# Fitting a nanobody to a helical patch on a Lysobacter protein

An aspartate sits on one of this target's helices, offering charge and hydrogen bonds beside a patch of leucines, isoleucines and alanines. The target is a Lysobacter protein, possibly a single domain, from the shotgun genome sequence NODE_7. The binder is a 117-residue nanobody. No experiment stands behind these structures or outcomes; all are computed predictions.

Target sequence: MKRQASNSHNPADDLDALSEALGALQSREDVRAFLLDLCTPAELEAMTGRWRVVPLLLQGIPYREIHSRTQVSVTTIGRVARTIDHGAGGYAAAIRHTDPELHPGDA

Starting nanobody: QVQLVESGGGLVQAGDSLRLSCAASGRTFDIFLMGWFRQAPGKERERVASITTKIGITDYADSVKGRFTISRDNAKRTLYLQMNTLKPEDTAVYYCAAYSVDGRAYWGQGTQVTVSS

Computed backbone of the complex, before any changes:
Amino acid sequence: MKRQASNSHNPADDLDALSEALGALQSREDVRAFLLDLCTPAELEAMTGRWRVVPLLLQGIPYREIHSRTQVSVTTIGRVARTIDHGAGGYAAAIRHTDPELHPGDA
Amino acid sequence: QVQLVESGGGLVQAGDSLRLSCAASGRTFDIFLMGWFRQAPGKERERVASITTKIGITDYADSVKGRFTISRDNAKRTLYLQMNTLKPEDTAVYYCAAYSVDGRAYWGQGTQVTVSS
């Protein structure tokens, strides 16, 4: 494939392309395989740790106990807490799709 | 820094409804989650329900699902708990809680709910 001679790299375009690839996958198995191919083990551990923190935060579990259960640093736990309400809305979207007890019209 | 004041408790009969309120004041901009907890005599404090302060994601204890509804009025900085179909087992002191992103938790003084059979 011939590379474009453009002099600009737009990180937003790269993120859009990756997002499109992820969104096109049709099964949990394909998503899992893609993440395994895309990420180092350390990257996977960091991402899965952040995701595991989300439901614990929603239950009001103290940060020290969350740290003990997940080995995620208190600093990261605090960042996840801020991101749930004040981020791009990705955690909320994932929760709505993975938790049948949520009300779709709460937003 | 954050003050929480509960109201709306009382004595009711089984099957009745009550609505609890919690007025929040002070520096609330760092609060990402609010909730209701309860403590019956001789028992540990237990979570009842929680809600995130901006987008409104809720979580309920199994024992109250379908009967209790948590909600928040952002303009009034007030948290509510609508308690329907009350049972004697719901008898407890109900506490409002607020959680800061820095890991601090703030608690109200509590309001008594007593459900007689």

Numbering runs sequentially along each chain, without an antibody scheme. Initially, the binder's CDR2 loop meets that aspartate, Asp85, while CDR1 touches target Leu57, Leu58 and Ala81, and CDR3 reaches Gly60, Tyr63, Ala81 and Arg82. Each variant builds on the current lead, the best design so far.

## 1. T52I/A105T

Predicted affinity following T52I/A105T turns out far lower. Binder Thr52 in CDR2 hydrogen-bonds to target Asp85, which isoleucine's side chain cannot do, while Ala105 in CDR3 has no lasting target contact. The variant finds no reliable binding position, and the two changes cannot be separated here.

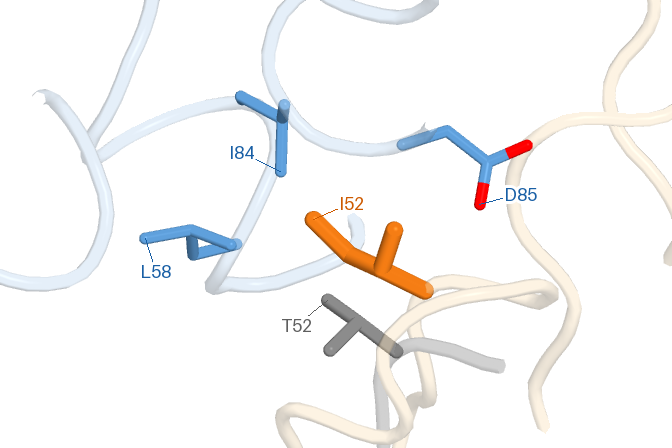
T52I near target Leu58, Ile84 and Asp85, with the old side chain gray, the new one orange and target residues blue. Dashes in these pictures mark polar contacts in a single prediction; some don't hold up in repeat predictions, and the text doesn't count them.

## 2. L33K/K54I

Relative to the current lead, L33K/K54I makes a much poorer predicted binder. In the lead, CDR1's Leu33 rests against target Leu58, and CDR2's Lys54 meets Asp85 through packing and a backbone hydrogen bond. No dependable complex emerges. Adding charge beside a leucine and removing it beside an aspartate could both hurt.

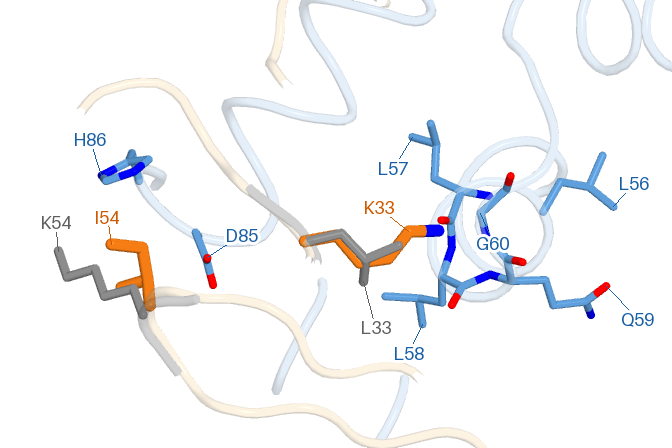
L33K/K54I laid onto the earlier pose, near target Leu58, Asp85 and His86.

## 3. I55D/D59Y/Y99N/G103Y

With I55D/D59Y/Y99N/G103Y, the complex is predicted to form far less readily. Binder Ile55 normally packs against target Ala92 and bonds to Asp85 through its backbone, while Tyr99 lies against Gly60; binder Asp59 and Gly103 only graze the target. An aspartate at 55 may repel Asp85, but with the variant's placement uncertain, the cause stays open.

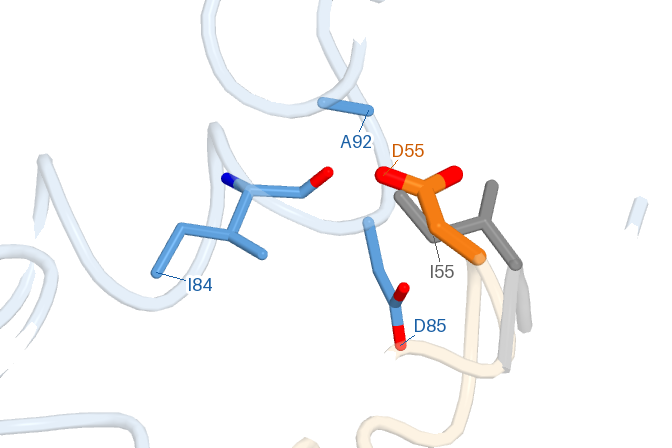
I55D laid onto the earlier pose, near target Ile84, Asp85 and Ala92.

## 4. I55K/S100V/V101E/G103Y

The I55K/S100V/V101E/G103Y variant loses much of its predicted affinity and has no convincing placement. It puts charges where binder Ile55 touches target Ala92 and where Val101 touches Ala81 and Arg82. Binder Ser100 and Gly103 only brush target Tyr63. Lost nonpolar packing is a plausible cause, though no change is isolated. The starting design remains the lead.

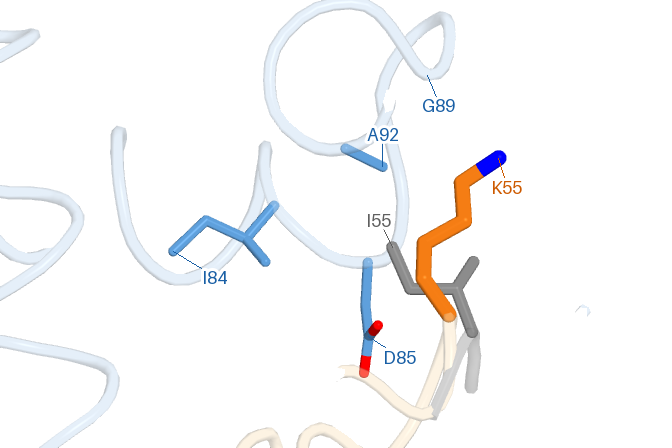
I55K laid onto the earlier pose, near target Ile84, Asp85 and Ala92.

## 5. I57L/D59T

The prediction for I57L/D59T is affinity-enhancing. At binder position 57 in CDR2, leucine keeps isoleucine's contacts with target Leu58, Ala92 and Ile95. Where binder Asp59 hardly reached the target, threonine now nestles against Leu58 and Leu102.

A neutral, methyl-bearing side chain probably suits those leucines better than a carboxylate, although the credit belongs to the pair. The gain comes despite binder Asp62 approaching the like-charged target Glu101. This variant becomes the lead.

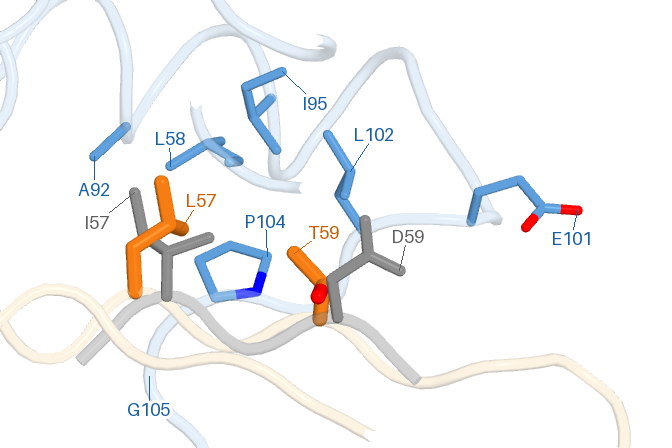
I57L/D59T among target Leu58, Ala92, Ile95 and Leu102.

## 6. F32Y

Carrying F32Y, the binder is about unchanged in predicted binding. Tyrosine rests on target Leu57 and Ala81 just as this CDR1 phenylalanine does, suggesting room for the hydroxyl but little use for it. Binder Thr59 loses touch with target Leu58. The lead keeps Phe32.

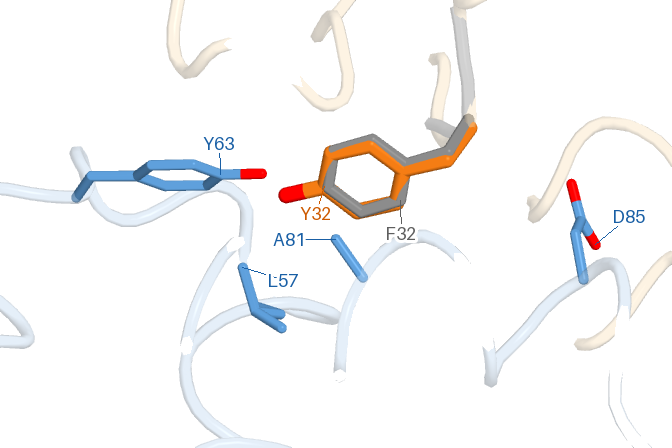
F32Y beside target Leu57, Tyr63, Ala81 and Asp85.

## 7. F32H

Computed affinity following F32H comes out lower. Histidine retains the contact with target Ala81 but loses target Leu57. Its smaller, more polar ring probably covers this nonpolar surface less well than phenylalanine or tyrosine, and Phe32 stays.

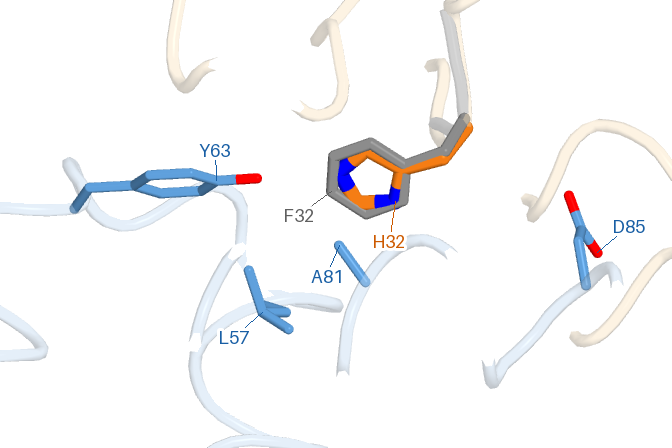
F32H beside target Leu57, Tyr63, Ala81 and Asp85.

## 8. G56P/L57V

Against the current lead, G56P/L57V yields a roughly equivalent predicted binder. Binder Gly56 hardly touches the target, whereas proline gains a backbone hydrogen bond to Arg96. The shorter valine at 57 keeps target Ala92 but gives up Leu58 and Ile95.

Elsewhere, binder Phe32 gains contact with Asp85, and Ile55 loses its backbone bond to it. Gains and losses may cancel, and neither change is kept.

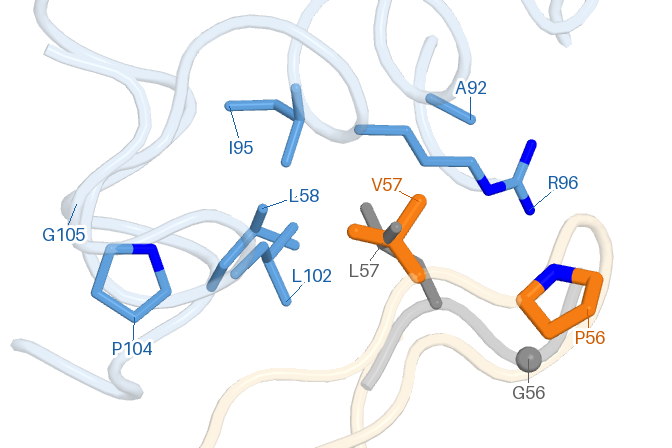
G56P/L57V near target Leu58, Ala92, Ile95 and Arg96.

## 9. T52I

With T52I alone, the modelled complex forms less readily. Isoleucine packs against target Leu58 and Ile84 but surrenders threonine's hydrogen bond to Asp85. Binder Thr53 and Lys54 lose their bonds to that aspartate too, although Phe32 now touches it.

The small polar threonine seems to help seat the loop around Asp85, and extra packing does not make up for its loss. Thr52 stays.

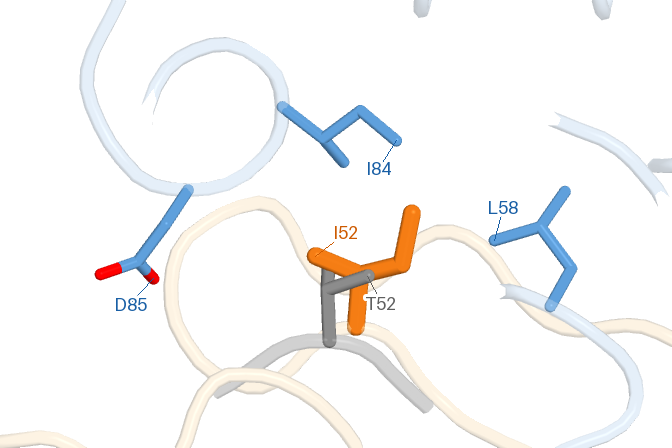
T52I beside target Leu58, Ile84 and Asp85.

## 10. F32I/L33S/I55H/T59I

The F32I/L33S/I55H/T59I variant suffers a large drop in predicted affinity. All four binder positions pack in the lead: Phe32 against target Leu57 and Ala81, Leu33 against Leu58, Ile55 against Ile84, and Thr59 against Leu58 and Leu102. The variant has no trustworthy docked structure. Losing the ring at 32 and shrinking 33 are plausible contributors, but neither is isolated here.

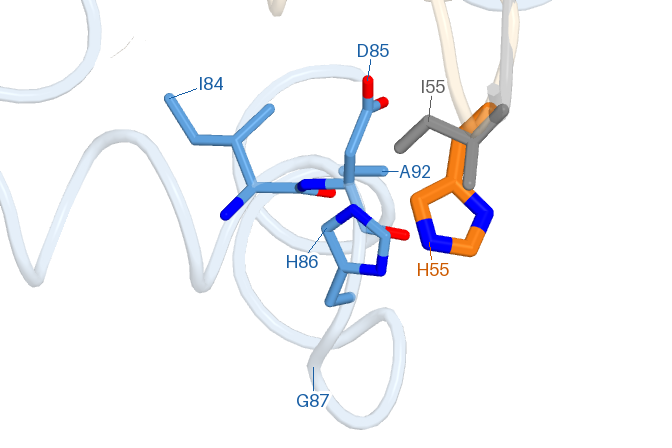
I55H laid onto the earlier pose, near target Ile84, Asp85, His86 and Ala92.

## 11. T53Y

T53Y is computed to enhance affinity. Binder Thr53 in CDR2 bonds to target Asp85 through both backbone and side chain; tyrosine keeps only the backbone bond. Further along, binder Tyr60 gains contact with target His103.

The threonine hydroxyl therefore looks dispensable here, but the contacts do not clearly explain the gain. This variant becomes the lead.

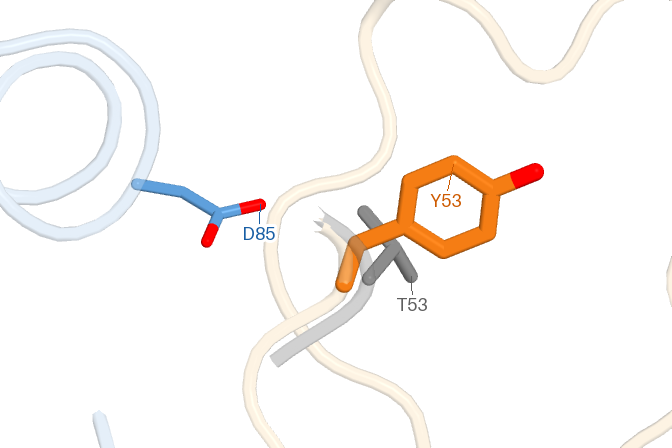
T53Y beside target Asp85.

## 12. I31T/K54S

Carrying I31T/K54S, the binder is impaired in predicted binding. Position 31 in CDR1 only skims the target with either residue. Serine at 54 keeps lysine's backbone bond and packing with target Asp85 and adds a side-chain hydrogen bond, but no longer reaches His86.

Binder Phe32 gains contact with target Ile84, and Tyr99 bonds to the Gly60 backbone, while binder Tyr60 and Val101 let go of His103 and Ala81, respectively. Lysine's reach and positive charge may be worth more than the new bonds, though I31T could contribute. The lead stands.

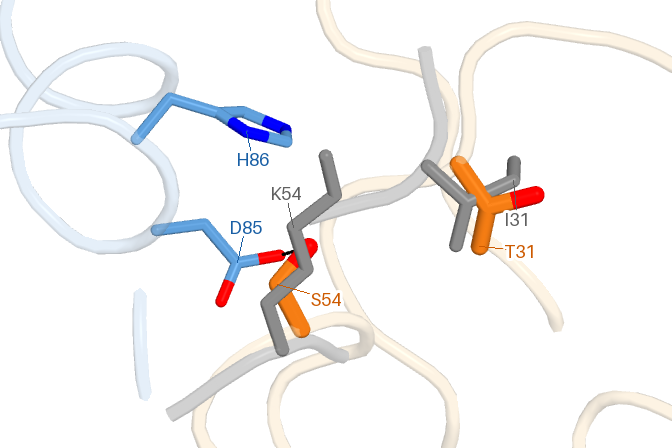
I31T/K54S near target Asp85 and His86.

## 13. F32Y

Predicted affinity following F32Y, now alongside Tyr53, is essentially unchanged. Either ring lies against target Leu57 and Ala81, so the hydroxyl again appears to add little. The lead retains Phe32.

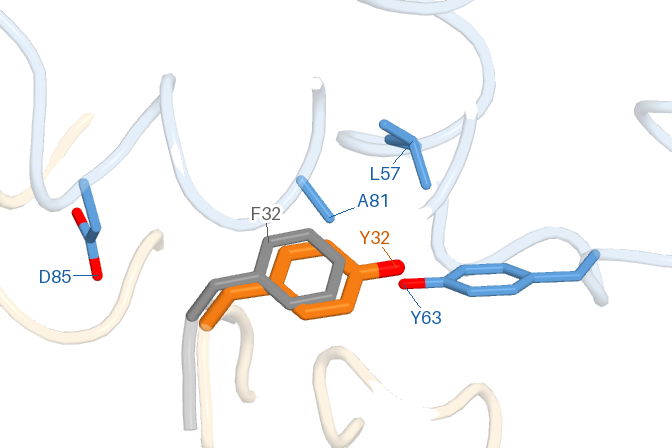
F32Y near target Leu57, Tyr63, Ala81 and Asp85.

## 14. F32T

Compared with the current lead, F32T makes a far poorer predicted binder, with no reliable fit to the target. Threonine is probably too short and polar to replace the ring spanning target Leu57 and Ala81. This single change suggests that binder position 32 anchors the interface.

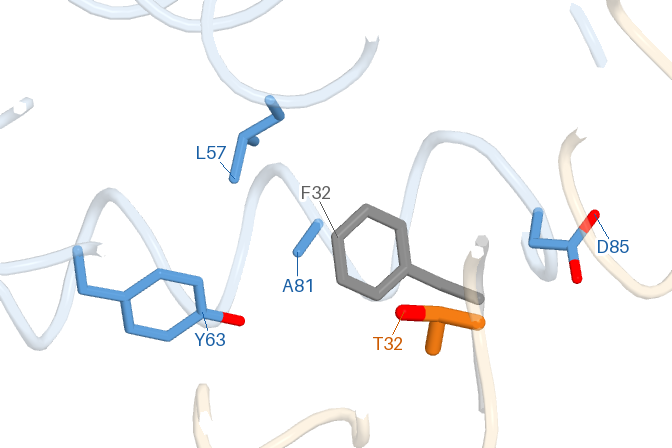
F32T near target Leu57, Tyr63, Ala81 and Asp85.

## 15. F29S/F32Y/I55V/Y99M

With F29S/F32Y/I55V/Y99M, the complex is expected to form more readily. Binder Phe29 only grazed target His86, and serine makes no persistent contact. Tyr32 keeps target Leu57 and Ala81 and adds Tyr63. Val55 preserves isoleucine's packing and backbone bond with Asp85, and Met99 takes tyrosine's place against Gly60.

Binder Thr52 gains contact with target Ile84, while Tyr60 leaves His103. The wider packing may help, but F32Y alone was neutral in both earlier predictions, so no single change earns the credit. All four pass into the new lead.

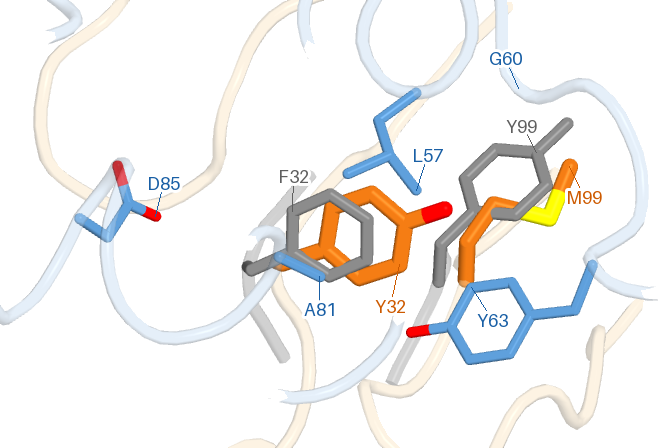
F32Y and Y99M near target Leu57, Gly60, Tyr63 and Ala81.

## 16. I31V/L33D

The I31V/L33D variant falls sharply in predicted affinity and adopts no dependable binding position. Binder Ile31 only brushes target Asp85, whereas Leu33 packs against Leu58. A carboxylate facing that leucine is the likelier cause, consistent with the losses in variants carrying lysine or serine at 33, though this position never changes alone. The lead stands.

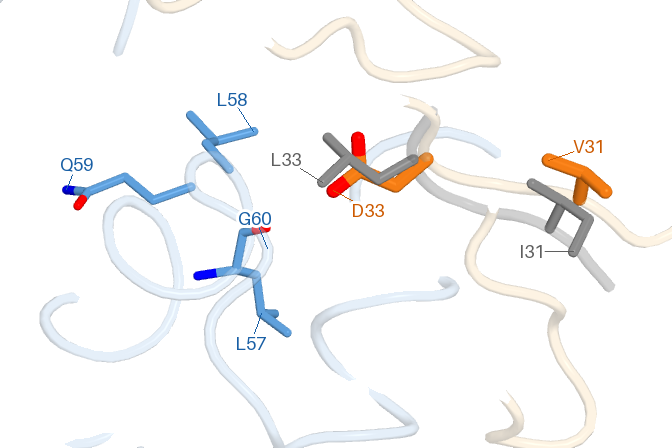
I31V/L33D laid onto the earlier pose, near target Leu57, Leu58, Gln59 and Gly60.

## What this target wants

The best design is variant 15, carrying F29S/F32Y/T53Y/I55V/I57L/D59T/Y99M. It is predicted to bind far better than the start, with moderate confidence in the modelled interface.

Final nanobody: QVQLVESGGGLVQAGDSLRLSCAASGRTSDIYLMGWFRQAPGKERERVASITYKVGLTTYADSVKGRFTISRDNAKRTLYLQMNTLKPEDTAVYYCAAMSVDGRAYWGQGTQVTVSS

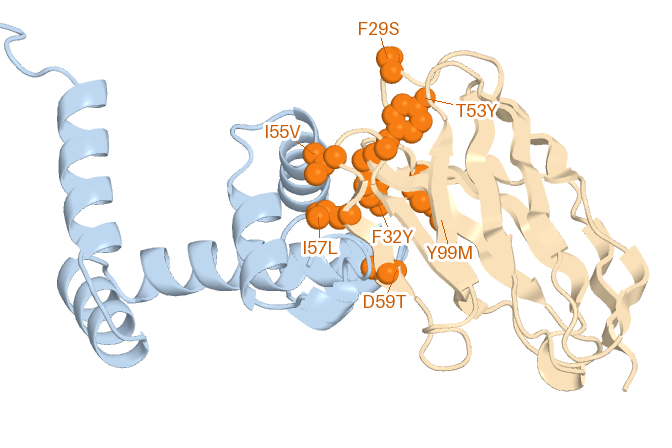
The final complex, with the target pale blue, the binder pale orange and side chains that differ from the start as orange spheres.

The predictions favor a CDR2 loop whose backbone at 53 to 55 hydrogen-bonds to target Asp85. Around it they favor threonine at 52, tyrosine at 53, lysine at 54, and valine or isoleucine at 55.

On the nonpolar surface, they favor phenylalanine or tyrosine at binder position 32, over target Leu57 and Ala81. Target Leu58 is best served by binder Leu33, Leu57 and Thr59, with the latter two also reaching Ile95 and Leu102, respectively. In CDR3, Met99 covers target Gly60, and Val101 packs against Ala81 and Arg82 while its backbone bonds to Tyr63.

The clearest changes to avoid are histidine or threonine at 32 and isoleucine at 52. Charges at binder positions 33, 55 and 101 also look unfavorable in the predictions, though that evidence comes only from combined changes.